Interviewer: A binder here must fit against helices that mix greasy side chains with charged ones, covering the former without stranding the latter. The target is a DUF5133 domain-containing protein from Streptomyces, and the binder is a nanobody.

Target sequence: MVTPLPHVLRALLARHAEACARRLEGDTTASRRALDDAGYTLCVTTGTRSVEEALARADVLLAAARGRHSEGPSPALTSPAAGGGRPAGCPGAGRP

Starting nanobody: EVQLVESGGGLVQPGGSLRLSCAASGRTISNMVVGWFRQAPGQEREFVALIHPIVDITDYSDSAKGRFTISRDNAKNTVYLQMNSLKPEDTGVYFCAAMDLYGGGKYYWGQGTQVTVSS

Structure prediction before any mutation:
């Protein structure tokens, strides 16, 4: 698992938050899919099997990044896990 | 089960300020997304502001940016919406909503609090 850069992880969390707003605003096929896709991206990026685990790991990673600030950030442009299947228990499991 | 109760609405002059509260009971909302939505008569409910539980990431509608601030007080199990520089266009019923990200996306709505901006 590649550790994502903090600003990438914050951007993914912001996209997830926006998808939550759209789902609350209107519970449609499009808003459900957008939320599932955002949750799936969090799971893949954090190497976890559920949105719950993804959020918990994201919190740990962001806290650790603040602790490493004086030592320099991790290298940029880490890709999500590209070769794995979708984790079970995340939204969008089983999607093509 | 979560119940949400909004308060703090009222009548205010243009340019004025109000602070809305969304008090939760039943469960803590510390791990939930919480948002504010509003609805004017004859209009669809629209997004105003949202706070995500991880590092309190926030999102605002274009009309709210720069004027409204959402915040969370987990010790009081409450989310706030500070509304400044209010305009007549902000008039409506303001609803609090919460989504349980750890419980499969279950969501809950409050009954709303009226905000009226009029001279």
């Amino acid at each position: 698992m590649v550790t994502p850069l903090p600003h990438v992880l914050r951007a993914l969390l912001a996209r997830h938050a926006e998808a939550c707003a759209r789902r609350l605003e209107g519970d449609t096929t499009a808003s459900r899919r957008a939320l599932d896709d955002a949750g799936y991206t969090l799971c893949v990026t954090t190497g976890t099997r559920s949105v719950e685990e993804a959020l918990a790991r994201a919190d740990v990673l962001l806290a650790a990044a603040r602790g490493r600030h004086s030592e320099g950030p991790s290298p940029a442009l880490t890709s999500p896990a590209a070769g794995g299947g979708r984790p079970a228990g995340c939204p969008g499991a089983g999607r093509p | 089960e979560v119940q949400l109760v909004e308060s703090g609405g009222g009548l205010v002059q243009p340019g004025g300020s109000l602070r809305l509260s969304c008090a939760a009971s039943g469960r803590t909302i510390s791990n939930m997304v919480v948002g504010w939505f509003r609805q004017a008569p004859g209009q669809e409910r629209e997004f105003v502001a949202l706070i995500h539980p991880i590092v309190d990431i926030t999102d605002y509608s274009d009309s709210a940016k720069g004027r409204f601030t959402i915040s969370r007080d987990n010790a009081k199990n409450t989310v706030y919406l500070q509304m400044n520089s209010l305009k007549p266009e902000d008039t409506g019923v303001y609803f609090c909503a919460a989504m349980d990200l750890y419980g499969g996306g279950k969501y809950y709505w409050g009954q709303g609090t009226q905000v009226t901006v009029s001279s």

Designer: Numbering is sequential along each chain, with no antibody scheme. All the structures and binding effects here are computed and would need testing at the bench.

Interviewer: Does M99Y, in CDR3, reduce the binder's affinity?

Designer: Yes, predicted affinity drops, so the parent sequence stays. Met99 lies against the target's Cys20, Arg23, Leu24 and Leu35. Tyrosine keeps those neighbors and hydrogen-bonds to Arg23, but some contacts elsewhere fall away. The rigid ring may fit less comfortably.

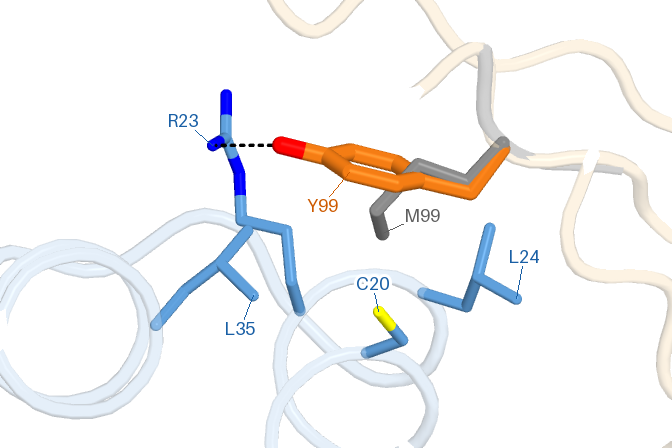
M99Y beside target Cys20, Arg23, Leu24 and Leu35, with the old side chain gray, the new one orange and target residues blue. These views use one predicted model apiece and draw its polar contacts as dashes; the description keeps to bonds found in a majority of the models.

Interviewer: Are I54Y in CDR2 and Y107N in CDR3 likely to reinforce the interaction?

Designer: No, predicted binding is about the same, and neither is kept. The pose shifts, with position 54 trading the target's Leu13, Leu55 and Asp59 for Glu52. Asn107 gives up tyrosine's hydrogen bond to target Asp27 but bonds to Arg23 and the nearby backbone, perhaps compensating.

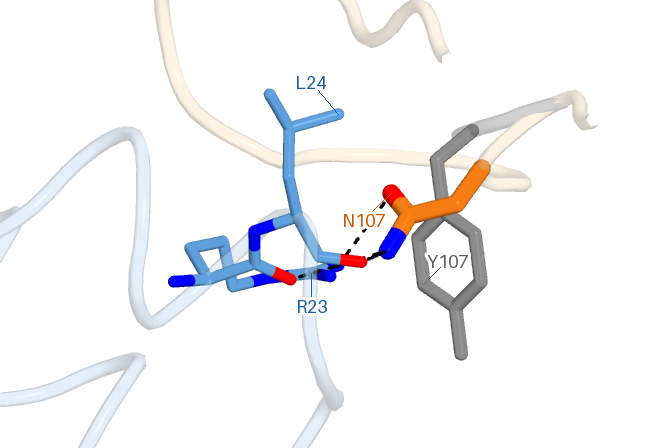
Y107N with target Arg23 and Leu24.

Interviewer: What affinity change is expected from H52Y with I57D, both in CDR2?

Designer: A large decrease, with no reliable pose predicted. In the parent sequence, His52 hydrogen-bonds to target His16 and touches Ala17, while Ile57 covers Leu13 and Ala14. Extra bulk and a charge could each disturb that largely nonpolar patch.

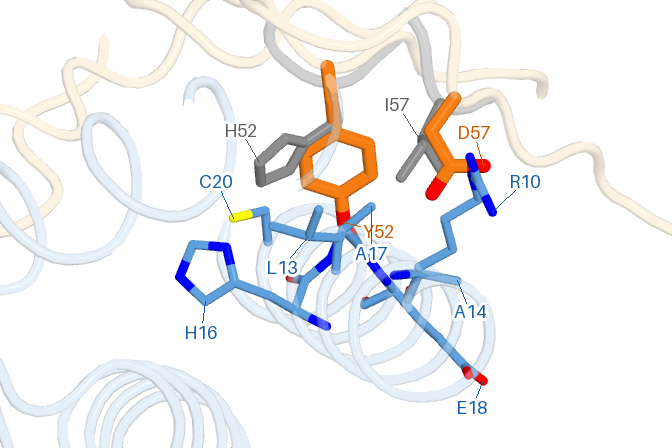
H52Y and I57D laid onto the earlier pose, near target Leu13, Ala14, His16 and Ala17.

Interviewer: Would L101I with Y107W, in CDR3, improve, impair or maintain binding?

Designer: Likely impair it severely, and again the modelled pose is uncertain. Leu101 had rested on the target's His16 and Leu55, and Tyr107 had bonded to Asp27. Earlier branching or a larger ring might disrupt the fit, but I cannot tell which.

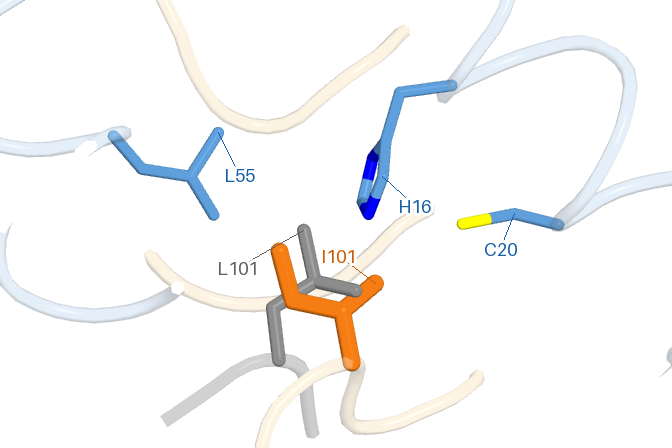
L101I with target His16, Cys20 and Leu55.

Interviewer: How does the CDR3 mutant with Y102S and G105Y fare?

Designer: Better in the prediction, and it becomes the parent sequence. Serine keeps tyrosine's contact with target Glu52 but lets go of Leu55. Gly105 only grazed target Arg23, whereas Tyr105 hydrogen-bonds to His16 and leans on Leu35. That added reach may help, though the changes come together.

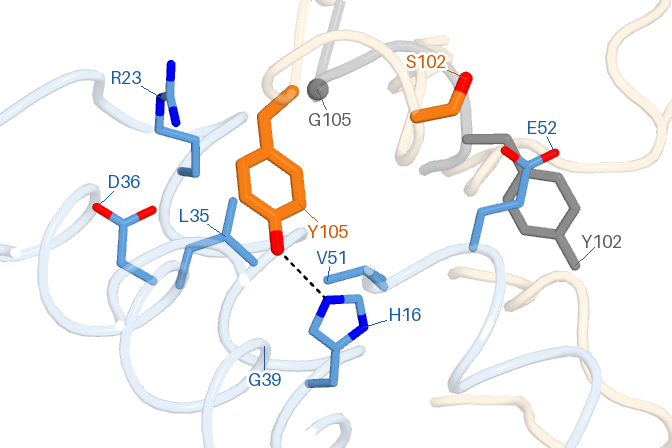
G105Y and Y102S among target His16, Arg23, Leu35 and Glu52.

Interviewer: V33I in CDR1 with L101R would impair recognition. True?

Designer: True, and heavily, by the prediction. Val33 sat against target Cys20, which the larger isoleucine only brushes. Arg101 leaves target His16 for Leu55, a poor partner for a charge, and the binder's Tyr107 loses its bond to Asp27. Either change could be responsible.

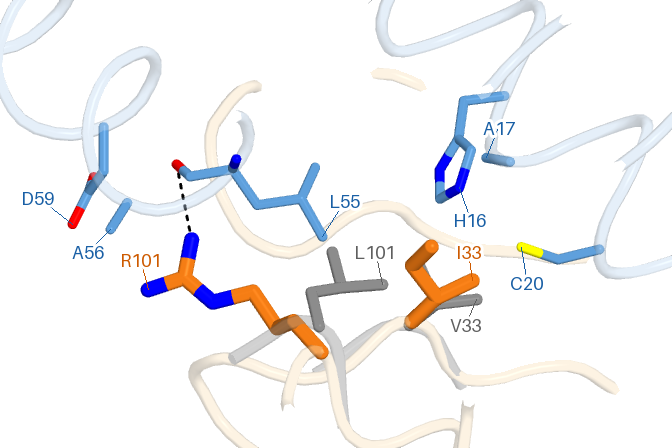
L101R and V33I near target His16, Cys20 and Leu55.

Interviewer: Does I57F reduce affinity?

Designer: No, computed affinity rises, and the change is carried forward. Ile57 now touches only target Leu13, while phenylalanine spans Arg10, Leu13 and Ala14. A broad nonpolar ring probably covers this stretch of helix better.

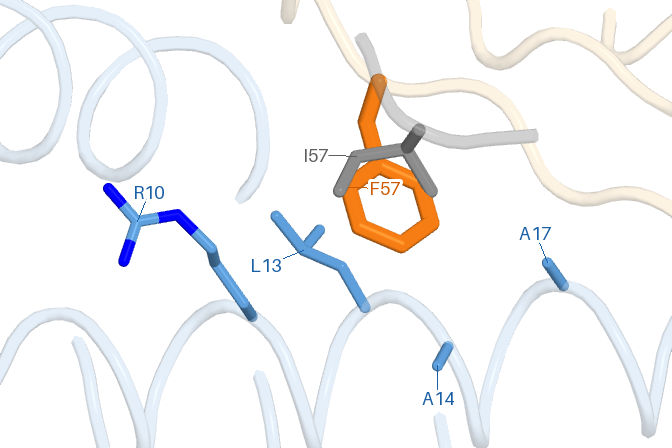
I57F against target Arg10, Leu13 and Ala14.

Interviewer: Are H52L and M99L likely to reinforce the interaction?

Designer: Yes, it is predicted to strengthen, and both join the parent sequence. Leu52 gives up histidine's bond to target His16 and settles on Leu13 and Ala17. Leu99 keeps Cys20, Arg23 and Leu24 but releases Leu35, while the binder's Tyr105 gains hydrogen bonds to Asp36 and the Arg23 backbone. Compact nonpolar side chains seem to suit these spots, although the credit cannot be divided.

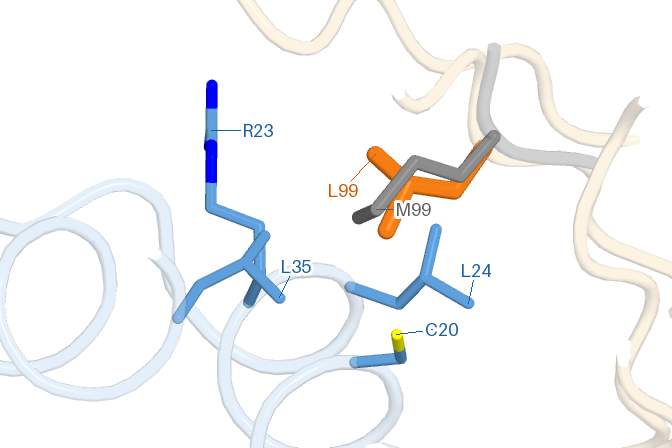
M99L with target Cys20, Arg23, Leu24 and Leu35.

Interviewer: What is the expected effect of I54V?

Designer: None to speak of, so Ile54 stays. The shorter valine loses target Glu52 but retains Leu55 and Ala56, suggesting that the extra reach adds little.

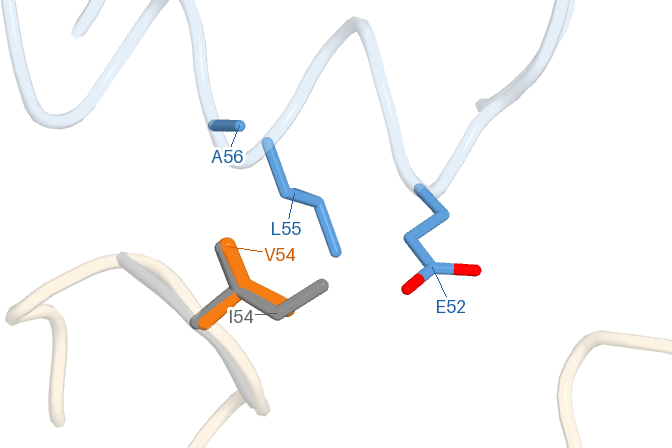
I54V beside target Glu52, Leu55 and Ala56.

Interviewer: Would Y105R improve, impair or maintain binding?

Designer: Likely maintain it, and Tyr105 remains. Arginine still touches target Leu35 and replaces the hydrogen bond to Asp36 with a salt bridge. That may offset losing the Arg32 contact and the bond to Arg23's backbone.

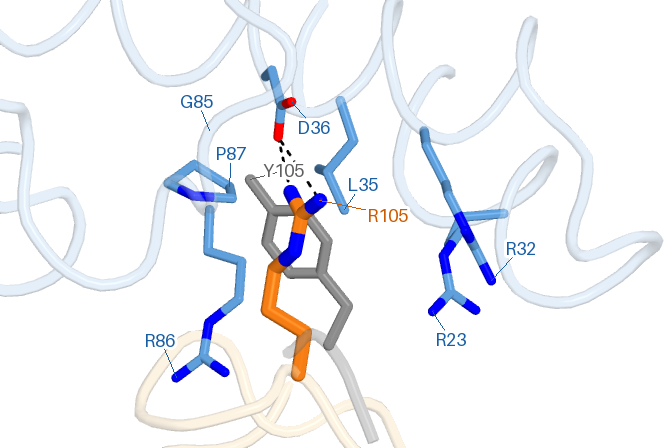
Y105R with target Arg23, Arg32, Leu35 and Asp36.

Interviewer: How does L50I, in CDR2, fare together with L99R?

Designer: Far worse in the model. Ile50 keeps leucine's contacts with target Ala17, Cys20 and Ala21. Arg99 abandons Cys20, Arg23 and Leu24 for Leu35. I suspect the positive charge is unwelcome on a greasy patch beside Arg23, though it is not tested alone.

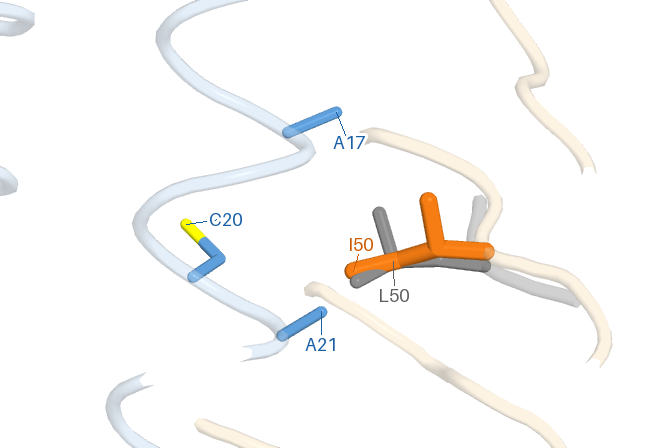
L50I against target Ala17, Cys20 and Ala21.

Interviewer: P53L with F57A, in CDR2, would impair recognition. True?

Designer: True, the predicted loss is large. Pro53 rested on target Leu55, whereas leucine finds no stable partner, and Ala57 keeps Leu13 but loses Ala14. Removing proline may loosen the loop while removing the ring uncovers the helix.

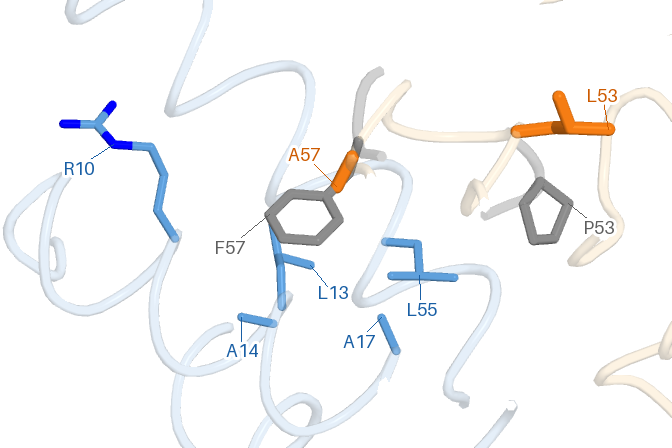
F57A and P53L near target Leu13, Ala14 and Leu55.

Interviewer: Do V33A and Y105N reduce affinity?

Designer: No, computed affinity seems steady, and the parent sequence stands. Ala33 still reaches target Cys20. Asn105 retains the bond to Arg23's backbone but drops Arg32, Leu35 and Asp36, so those contacts may be dispensable.

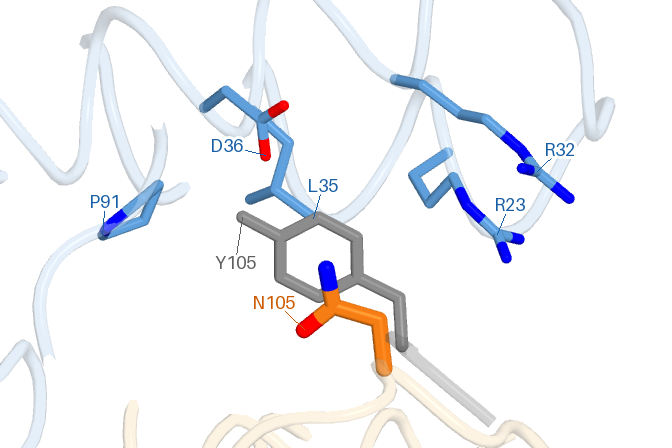
Y105N with target Arg23, Arg32, Leu35 and Asp36.

Interviewer: Is F57D likely to reinforce the interaction?

Designer: No, it is predicted to undermine it. Aspartate forms a salt bridge with target Arg10 and still touches Leu13, but loses Ala14. The charge pair apparently cannot replace the ring's nonpolar cover.

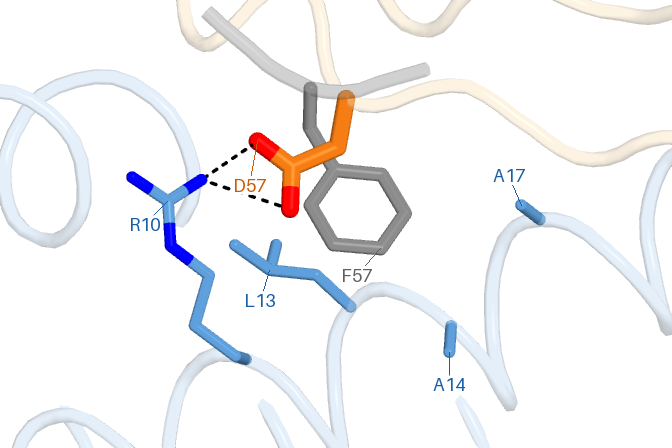
F57D with target Arg10, Leu13 and Ala14.

Interviewer: What affinity change is expected from D59S, in CDR2, with L99W?

Designer: A steep predicted fall. Serine removes the binder's negative charge near target Glu18 but loosens contact with Ala17. Trp99 keeps Cys20 and reaches Leu35 while losing Arg23 and Leu24. As with tyrosine, the ring may be too bulky, though serine could contribute.

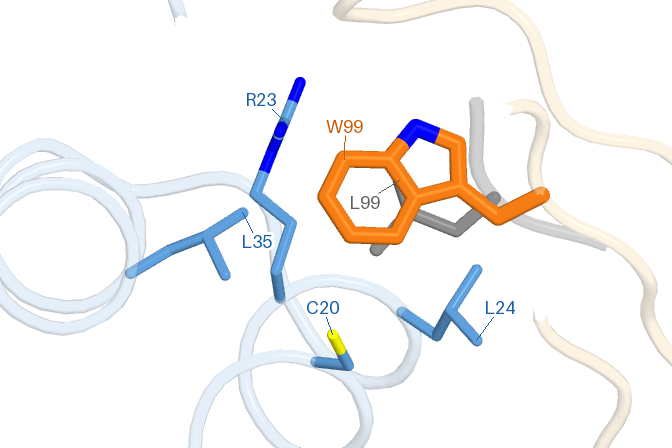
L99W among target Cys20, Arg23, Leu24 and Leu35.

Interviewer: Would V33A with Y107E improve, impair or maintain binding?

Designer: Likely maintain it, and neither is adopted. Alanine again preserves valine's contact with target Cys20. Glu107 exchanges the hydrogen bond to Asp27 for a salt bridge to Arg23 and contact with Leu24, apparently an even trade.

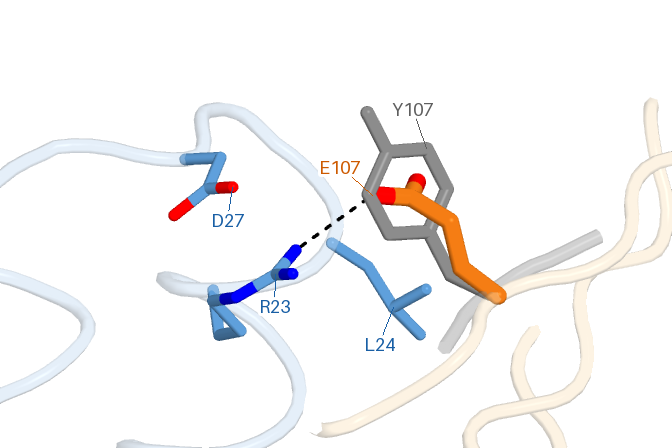
Y107E with target Arg23, Leu24 and Asp27.

Interviewer: How does V55L, in CDR2, fare together with Y107W?

Designer: Predicted binding is much worse. The binder's new Leu55 meets the same target residues as valine: Leu13, Leu55, Ala58 and Asp59. Trp107 loses the Arg23 contact and the bond to Asp27. Both mutants carrying Y107W do badly, which casts suspicion on it without isolating it.

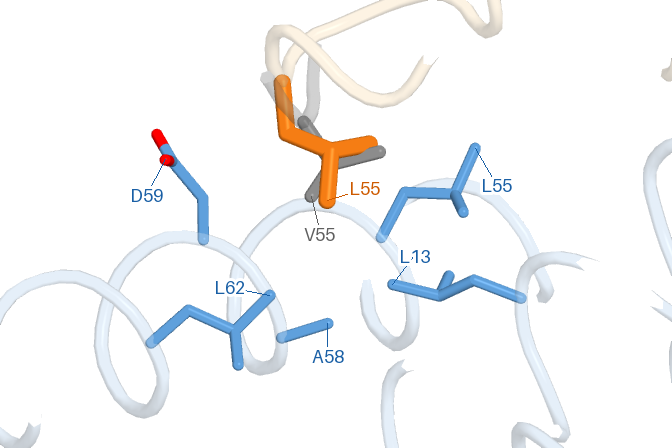
Binder V55L against target Leu13, Leu55, Ala58 and Asp59.

Interviewer: Which design is best overall?

Designer: The one carrying H52L, I57F, M99L, Y102S and G105Y. It is predicted to bind far better than the start, with a confidently modelled interface.

Final sequence: EVQLVESGGGLVQPGGSLRLSCAASGRTISNMVVGWFRQAPGQEREFVALILPIVDFTDYSDSAKGRFTISRDNAKNTVYLQMNSLKPEDTGVYFCAALDLSGGYKYYWGQGTQVTVSS

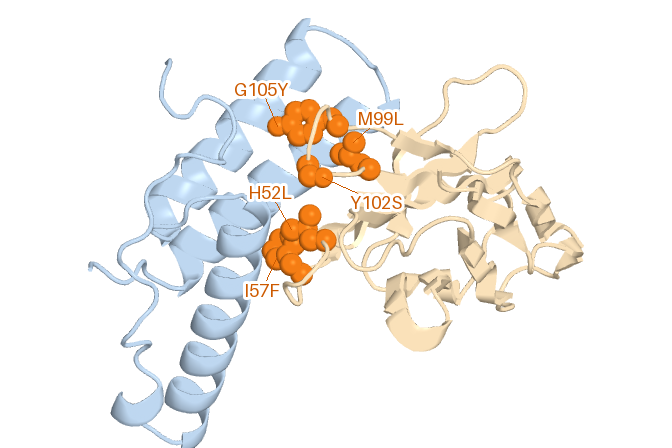
The final complex, with the target pale blue, the binder pale orange and the changed side chains as orange spheres.

Interviewer: So what does this target want from a binder?

Designer: The predictions favor nonpolar cover along the target helix from Leu13 to Leu24. On the binder, that means an aromatic ring at 57, compact aliphatic residues at 50, 52 and 99, and Leu101 against target His16. Framework Phe37, Phe47 and Trp109 cover the end around target Ala21 and Leu24, while the binder's Pro53, Ile54 and Val55 rest on target Leu55.

Binder position 33 seems content with valine or alanine. Positions 105 and 107, near the target's Arg23, Asp27 and Asp36, tolerate several side chains that make hydrogen bonds or salt bridges.

The predictions argue against a ring at 99 and aspartate at 57. From paired changes, they also caution against arginine at 99 or 101, tryptophan at 107 and replacing Pro53. Here a new polar bond is no assurance of stronger predicted binding if it disturbs the nonpolar fit.